# Mutating a minibinder against a Capnocytophaga DUF4286 protein

The target is a DUF4286 domain-containing protein from Capnocytophaga, possibly a single domain of it: MKYIYNVTYHVAPQVAAQWQDWIAERLPQWLKQSHFAQVKILKIHLDHPDSEAFSLQYETEDKEIAARFQAEQELIHRQAIYEQFGEKVLSFGTLLEEKETLVSD

The starting design is a helical minibinder of 79 residues: MDTEELFKDEPEIQKLLDSPLFQIWLKEQHRKFVKFFKKNGFELDERTEEIIPKVLKKYVKGRVGFNDTGEEFLKELKQ

In silico complex, binder last:
């Protein structure tokens, strides 16, 4: 049973490259400190391109890791981003649970 | 909940309203606040409904954490 804590980011275009570099530098430590098994960085393609959007999907088989992340780490990450980028980076987190995976032959 | 009216003065948050996931998230946060109101004896009225988007704006902007939104609501209510 896989749980995914998904953080959606909306990033102002003028800082998007900077934010991507900044995140790439910090993600290894954030992943290690959070005890998630892995993290996926996804680009979200938008119909109107006046912002750039990304998803960071932290994956675990342990629901308590996701709950602890929300309680303890989410604020730390949000504060670090706010200190660097202010309100040019907006975000919200959603807990997802993988219910079924279908695979074609 | 009229999400466009709630964030009319926030052009960057208005961009998030095109996201179906964000719309679902907003509805869930509203339900959490309604449960919080009942638990703490607050009436669901025009004043308390106006505070909810103020707290959610702070969260989306990174000023408060997810688990701190109830405490932030209480701070707004006292002002």
């Amino acid at each position: 049973m896989k749980y995914i804590y998904n953080v959606t980011y909306h990033v102002a275009p003028q800082v998007a490259a900077q934010w991507q570099d900044w995140i790439a530098e910090r993600l290894p430590q954030w992943l290690k400190q959070s005890h998630f098994a892995q993290v996926k960085i996804l680009k979200i393609h938008l119909d109107h391109p006046d912002s750039e959007a990304f998803s960071l999907q932290y994956e675990t088989e342990d629901k308590e890791i996701a709950a602890r992340f929300q309680a303890e780490q989410e604020l730390i990450h949000r504060q670090a981003i706010y200190e660097q980028f202010g309100e040019k980076v907006l975000s919200f987190g959603t807990l997802l649970e993988e219910k079924e995976t279908l695979v074609s032959d | 909940m009229d999400t466009e009216e709630l964030f009319k003065d926030e052009p960057e948050i208005q961009k998030l309203l095109d996201s179906p996931l964000f719309q679902i998230w907003l509805k869930e946060q509203h339900r959490k606040f309604v449960k919080f109101f009942k638990k703490n004896g607050f009436e669901l009225d025009e004043r308390t409904e106006e505070i909810i988007p103020k707290v959610l704006k702070k969260y989306v902007k990174g000023r408060v954490g997810f688990n701190d939104t109830g405490e932030e609501f209480l701070k707004e209510l006292k002002q």

The site has two parts. The target's strands present His10, Leu90 and Phe92, a largely nonpolar patch covered by binder residues 16, 21, 22, 25, 59 and 60. Beside it lies a more polar, helical surface bearing Glu74, Arg78 and Tyr82, with Glu87 in a nearby loop.

Every structure and outcome here comes from prediction, and nothing has been measured. Each step mutates the template, meaning the best design so far, and is compared with it. Mutations always refer to the binder.

## Step 1: Leu21Asp

Leu21Asp is disfavored by the calculation. Leucine in helix 3 rests against target Phe92, whereas aspartate only grazes that ring and Thr8. Binder Leu16 also leaves Phe92, and binder Arg63 loses its salt bridge to target Glu87. A short, charged side chain is probably a poor cover for the aromatic surface in this setting. The template is unchanged.

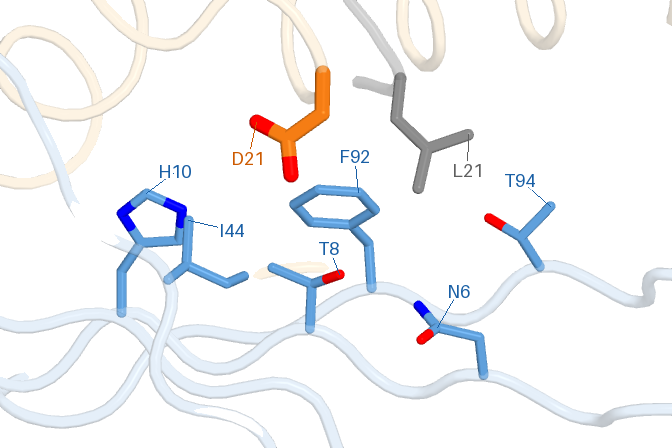
Leu21Asp near target Thr8, His10 and Phe92, with the old side chain gray, the new one orange and target residues blue. Each close-up shows one of several predicted models, with close polar atoms joined by dashes; a bond that most other predictions lack is treated as absent in the text.

## Step 2: Lys32Arg

Lys32Arg outperforms the starting design in silico and becomes the template. The mutation preserves a positive charge in helix 3, but neither side chain makes a lasting contact with the target, so the contacts leave the gain unexplained.

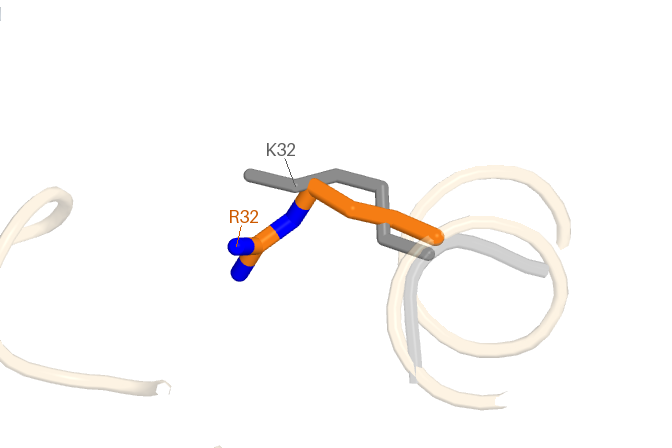
Lys32Arg, with no target residue near enough to be drawn.

## Step 3: Trp25Phe/Val60Phe

This pair is predicted to weaken binding and is discarded. At position 25, phenylalanine still lies against target Phe92 but lacks the indole NH that lets tryptophan hydrogen bond to the backbone of target Gly93. In helix 4, replacing Val60 removes packing on target Leu90 and a backbone hydrogen bond with Ser91. Neighboring binder Tyr59 loses hydrogen bonds to target Glu74 and Arg78. Either mutation could be responsible.

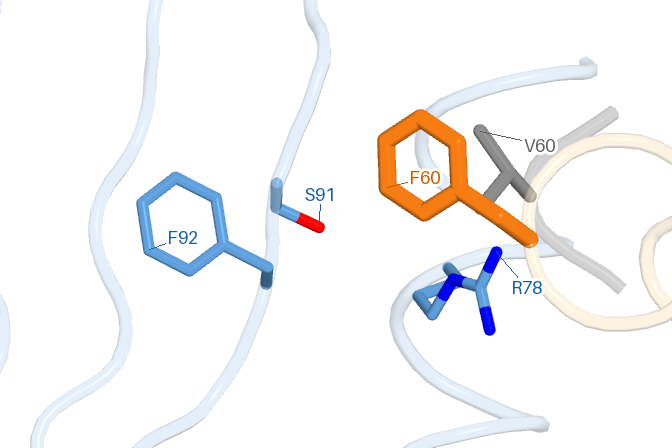
Val60Phe beside target Arg78, Ser91 and Phe92, with the old binder superimposed on the new pose.

## Step 4: Leu16Met/Leu21Asp/Val64Ile

The score is essentially unchanged by this combination, and the template stays. Methionine in helix 2 covers target His10, Leu90 and Phe92 just as leucine does. Asp21 again has little contact with Phe92, and loop position 64 remains on the fringe of target Leu75 and Arg78. Since Leu21Asp alone is disfavored, its companions may offset it, though the contacts do not show how.

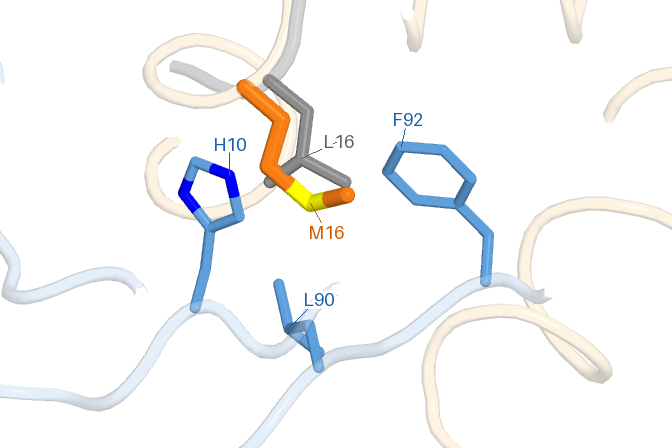
Leu16Met next to target His10, Leu90 and Phe92.

## Step 5: Leu16Met/Ser19Asp/Val64Ile

The calculation favors this variant, and all three mutations enter the template. Met16 maintains the packing on the strands. In the loop before helix 3, Asp19 brushes target Thr8, His10 and Phe92, where serine has no steady contact, while Ile64 drifts away from the target.

The binder also shifts, so that its Trp25 gives up the bond to target Gly93 and its Tyr59 leaves target Glu74. The advantage over step 4 could come from adding Asp19, keeping Leu21, or both.

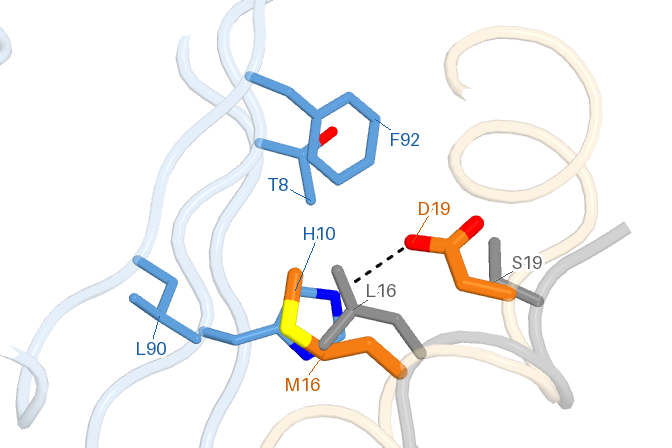
Leu16Met and Ser19Asp near target Thr8, His10, Leu90 and Phe92.

## Step 6: Ile13Gln/Met16Gln/Leu21Asn/Gly62Gln

These mutations underperform severely in silico and are dropped. No reliable binding arrangement emerges. In the template, Ile13, Met16 and Leu21 together cover target Leu90, His10 and Phe92, while loop residue Gly62 sits at the edge of target Arg78 and Tyr82. Turning so much nonpolar surface into amides plausibly removes the incentive to bury the patch, although the loss of a flexible glycine may contribute.

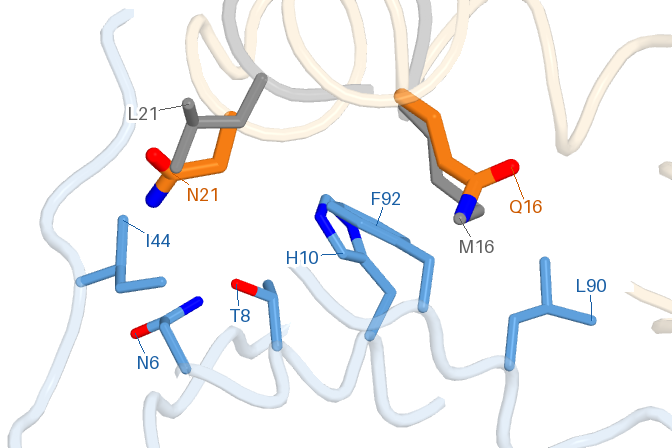
Met16Gln and Leu21Asn with target His10, Leu90 and Phe92.

## Step 7: Lys61Ala/Gly70Leu

Lys61Ala/Gly70Leu is predicted to strengthen binding and is carried forward. Lys61 in helix 4 lies against target Glu87, which alanine scarcely reaches, and binder position 70 has no steady target contact before or after. The new contacts arise elsewhere: binder Trp25 and Gln29 settle against target Glu74, and binder Glu28 hydrogen bonds to target Gln70. Leucine suits a helix better than glycine and may steady helix 5, but the two mutations are not tested separately.

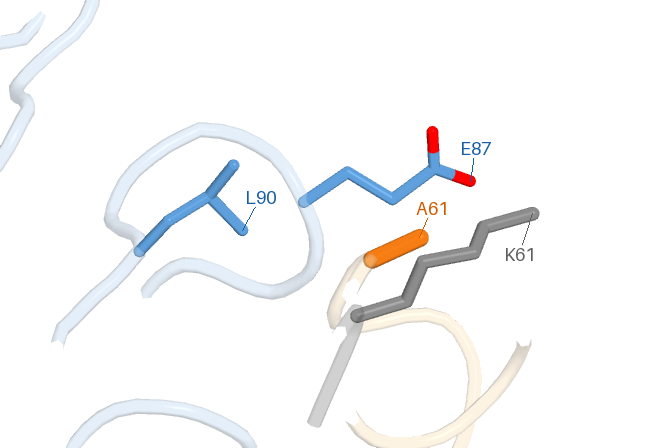
Lys61Ala beside target Glu87 and Leu90.

## Step 8: Leu21Val/Phe22Tyr/Arg32Glu/Gly62Ala

By the score this variant is far inferior, with no dependable pose, and it is rejected. All four positions engage the target in the template. Leu21 now contacts target Thr94, Phe22 lies on target Phe92, Arg32 forms a salt bridge with target Glu74, and the backbone of Gly62 bonds to that of target Glu87. Glutamate at position 32 would repel its former partner, which is one plausible cause among several.

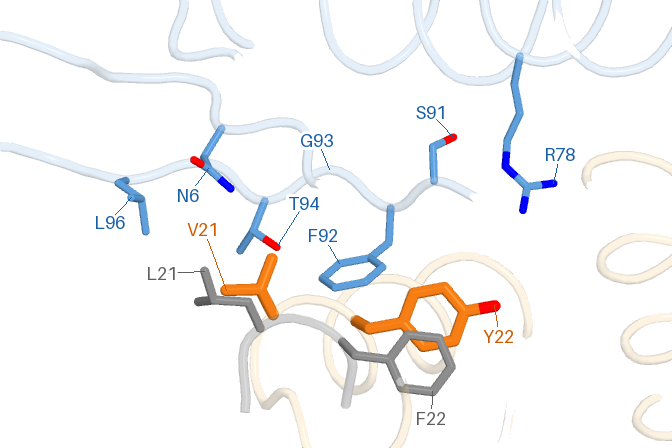
Leu21Val and Phe22Tyr near target Phe92, Gly93 and Thr94, with the variant superimposed on the earlier design's pose.

## Step 9: Thr3Ala/Ile13Val/Leu21Ser/Gln23Tyr

This set is superior by the score and becomes the template. Positions 3 and 23 stay clear of the target, and position 13 remains marginal to target Leu90. Ser21 loses leucine's backbone hydrogen bond to target Thr94 but fits against both Thr94 and Phe92, so a large hydrophobic residue is not obligatory here.

Farther along helix 3, binder Arg32 now bonds to the backbone of target Gln70 and Ala71 and lies against Leu75, while the contacts gained in step 7 disappear. No single mutation can be credited.

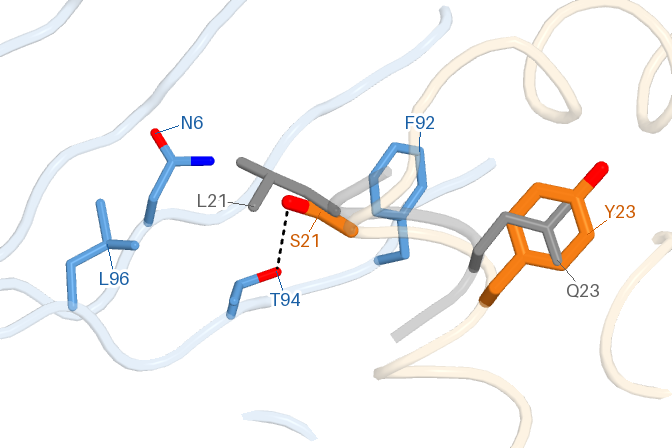
Leu21Ser and Gln23Tyr with target Asn6, Phe92, Thr94 and Leu96.

## Step 10: Met16Arg

Met16Arg is strongly disfavored by the calculation and is not kept. Arginine stays against target His10 and hydrogen bonds to it, but abandons Leu90 and Phe92. Binder Ser21 also leaves Phe92, and binder Tyr59 loses a hydrogen bond to target Arg78. The new polar contact apparently cannot repay the lost hydrophobic cover.

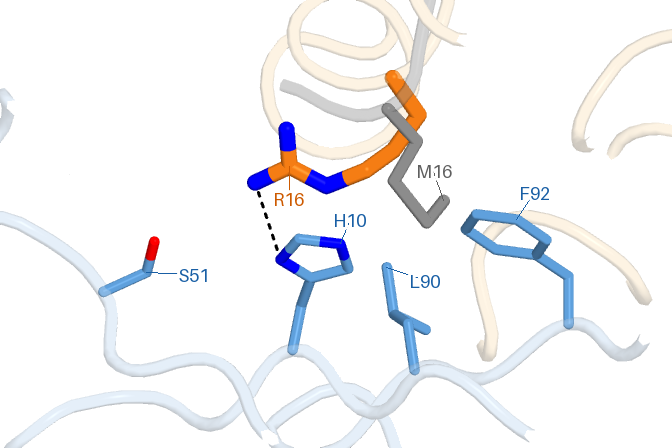
Met16Arg among target His10, Ser51, Leu90 and Phe92.

## Step 11: Val60Phe

On its own, Val60Phe is predicted to weaken binding greatly, so valine stays. Phenylalanine retains the backbone hydrogen bond to target Arg78 and adds packing on Leu90, but the binder moves. Its Asp19 and Ser21 come off target Phe92, and Ser21 also leaves target Thr94. Hydrogen bonds form from binder Asp19 to target His10 and from binder Trp25 to target Gly93. The ring seems too bulky for the template's pose, so a local gain may cost the wider fit.

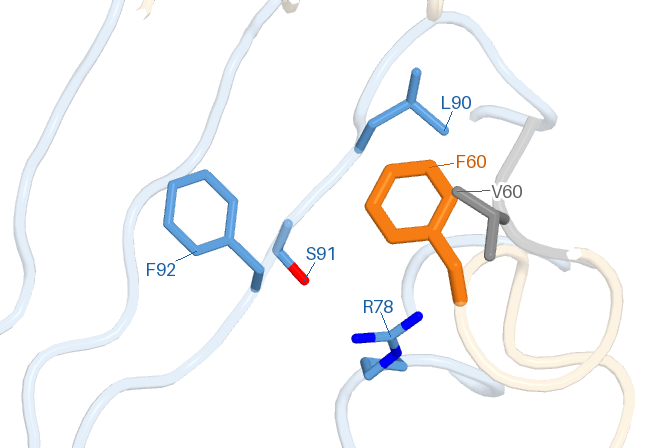
Val60Phe beside target Arg78, Leu90, Ser91 and Phe92.

## Step 12: Ser21Asn/Tyr59Arg/Val60Ala/Asp68Pro

The variant underperforms by a wide margin in silico and is set aside, with no credible complex predicted. In the template, Tyr59 and Val60 hold target Arg78, Ser21 touches target Phe92 and Thr94, and Asp68 is peripheral to target Tyr82. Arginine at position 59 would set one positive charge against another, and proline could distort helix 5. These possible causes cannot be separated.

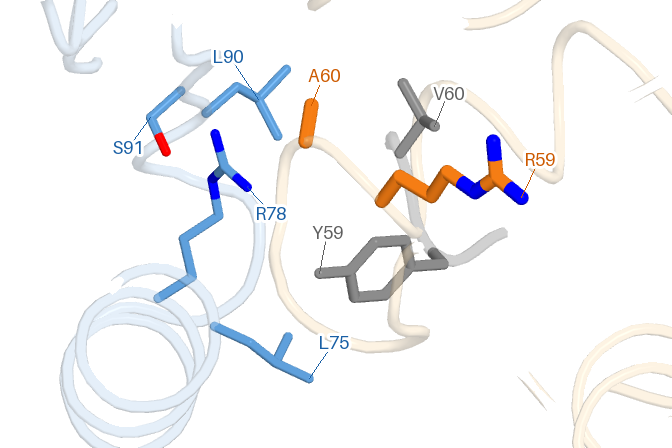
Tyr59Arg and Val60Ala with target Leu75, Arg78, Leu90 and Ser91.

## Step 13: Ala61Lys/Phe66Tyr

The calculation heavily disfavors this pair, leaving the template as it is. Restored Lys61 reaches target Glu87 again. In helix 5, however, Tyr66 only skims target Glu74, whereas Phe66 lies on target Leu75 and bonds to Gln79 through its backbone. The binder shifts, pulling its Asp19 and Ser21 off target Phe92 and bringing its Glu10 near the like charge of target Glu87. The added hydroxyl may suit Leu75 poorly, but the lysine could also drive the shift.

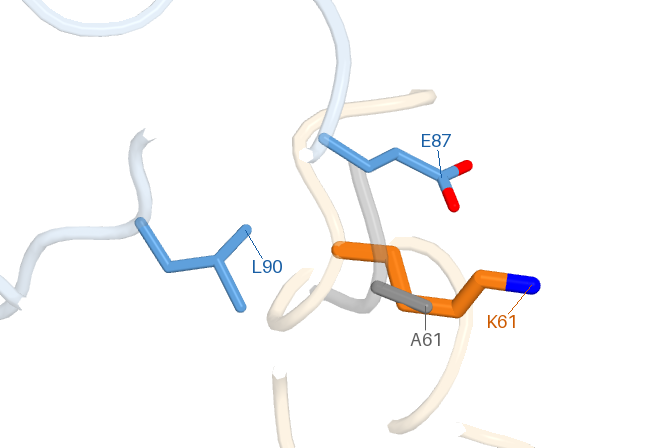
Ala61Lys next to target Glu87 and Leu90.

## Step 14: Glu12Trp/Phe22Val

Predicted binding is much weaker with Glu12Trp/Phe22Val, which yields no trustworthy pose and is discarded. Glu12 in helix 2 hardly meets target Leu90, while Phe22 rests on target Phe92. Valine probably leaves a gap against that ring, although the large tryptophan might also crowd the edge of the interface.

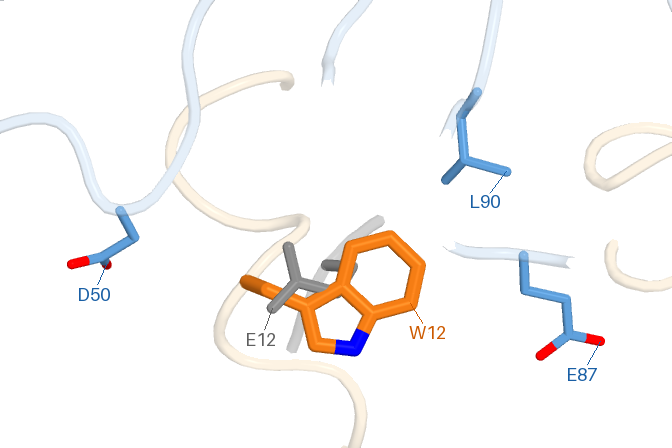
Glu12Trp near target Asp50, Glu87 and Leu90.

## Step 15: Glu12Met/Tyr59Phe/Gly65Ala/Asp68Trp

This combination is inferior by the score and is not adopted. It does add packing: Met12 on target His10 and Leu90, Phe59 on target Leu75, and Ala65 on target Tyr82. Trp68 finds no steady partner. Phe59 keeps its backbone bond to target Arg78 but lacks tyrosine's hydroxyl, and the side-chain bond is lost. Binder Asn67 exchanges its packing and backbone bond with target Gln79 for a side-chain bond. The extra nonpolar contact may not compensate for these changes.

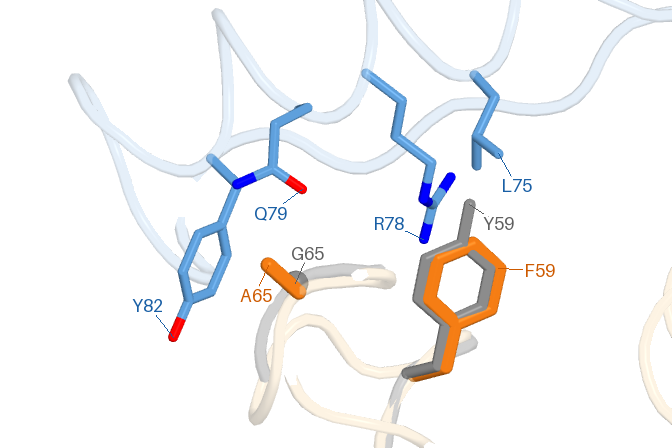
Tyr59Phe and Gly65Ala with target Leu75, Arg78, Gln79 and Tyr82.

## Step 16: Met16Leu/Arg32Lys/Val60Leu

Though conservative, these mutations markedly underperform the template in silico and are rejected. Leu16 covers the same target residues as methionine, but Lys32 loses arginine's hold on target Gln70, Ala71 and Leu75. Leu60 gains packing on target Leu90 and Phe92 and a backbone bond with Ser91. The pose shifts, separating binder Asp19, Ser21 and Trp25 from target Phe92, Thr94 and Glu74, respectively. This echoes step 11 and suggests that bulk at position 60 is again a problem, although the loss of Arg32 may matter too.

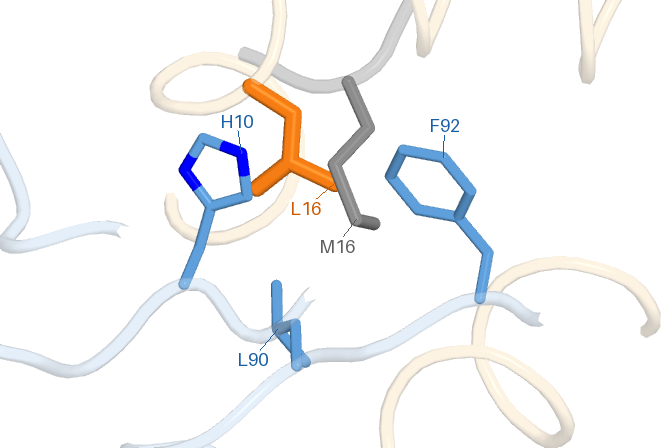
Met16Leu against target His10, Leu90 and Phe92.

## The resulting design

The best design is the template from step 9, which carries Thr3Ala/Ile13Val/Leu16Met/Ser19Asp/Leu21Ser/Gln23Tyr/Lys32Arg/Lys61Ala/Val64Ile/Gly70Leu. It is far superior to the start by the score, and its interface is predicted with confidence.

Its sequence is: MDAEELFKDEPEVQKMLDDPSFYIWLKEQHRRFVKFFKKNGFELDERTEEIIPKVLKKYVAGRIGFNDTLEEFLKELKQ

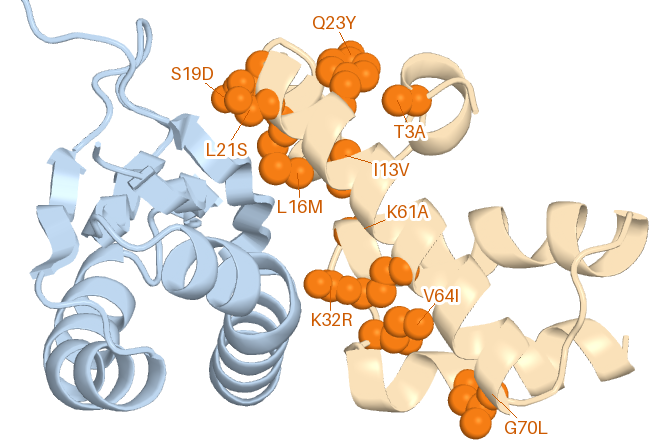
The final complex, with the target pale blue, the binder pale orange and side chains that differ from the start as orange spheres.

## What the predictions favor

On the target's strands, the predictions favor nonpolar cover centered on Phe92. Binder position 16 needs a hydrophobic side chain such as methionine to span target His10, Leu90 and Phe92. Binder Phe22 and Trp25 lie on the same ring, with Trp25 also bonding to target Glu74, and binder Asp19 and Ser21 line the edge.

On the target's helical surface, they favor hydrogen bonds supported by packing. Binder Tyr59 and the backbone of Val60 hold target Arg78, and binder Arg32 reaches the backbone of target Gln70 and Ala71. Binder Phe66 covers target Leu75, Asn67 meets target Gln79, and Arg63 pairs with target Glu87. The case for most of these residues rests on modelled contacts and combined mutations.

The clearest things to avoid, each disfavored as a single mutation, are arginine at binder position 16, phenylalanine at 60 and, less severely, aspartate at 21. Every variant that replaces Phe22 or Tyr59 also fares worse, though always with other mutations present. In these predictions, an added contact is no advantage if it comes with a loss of fit across the rest of the site.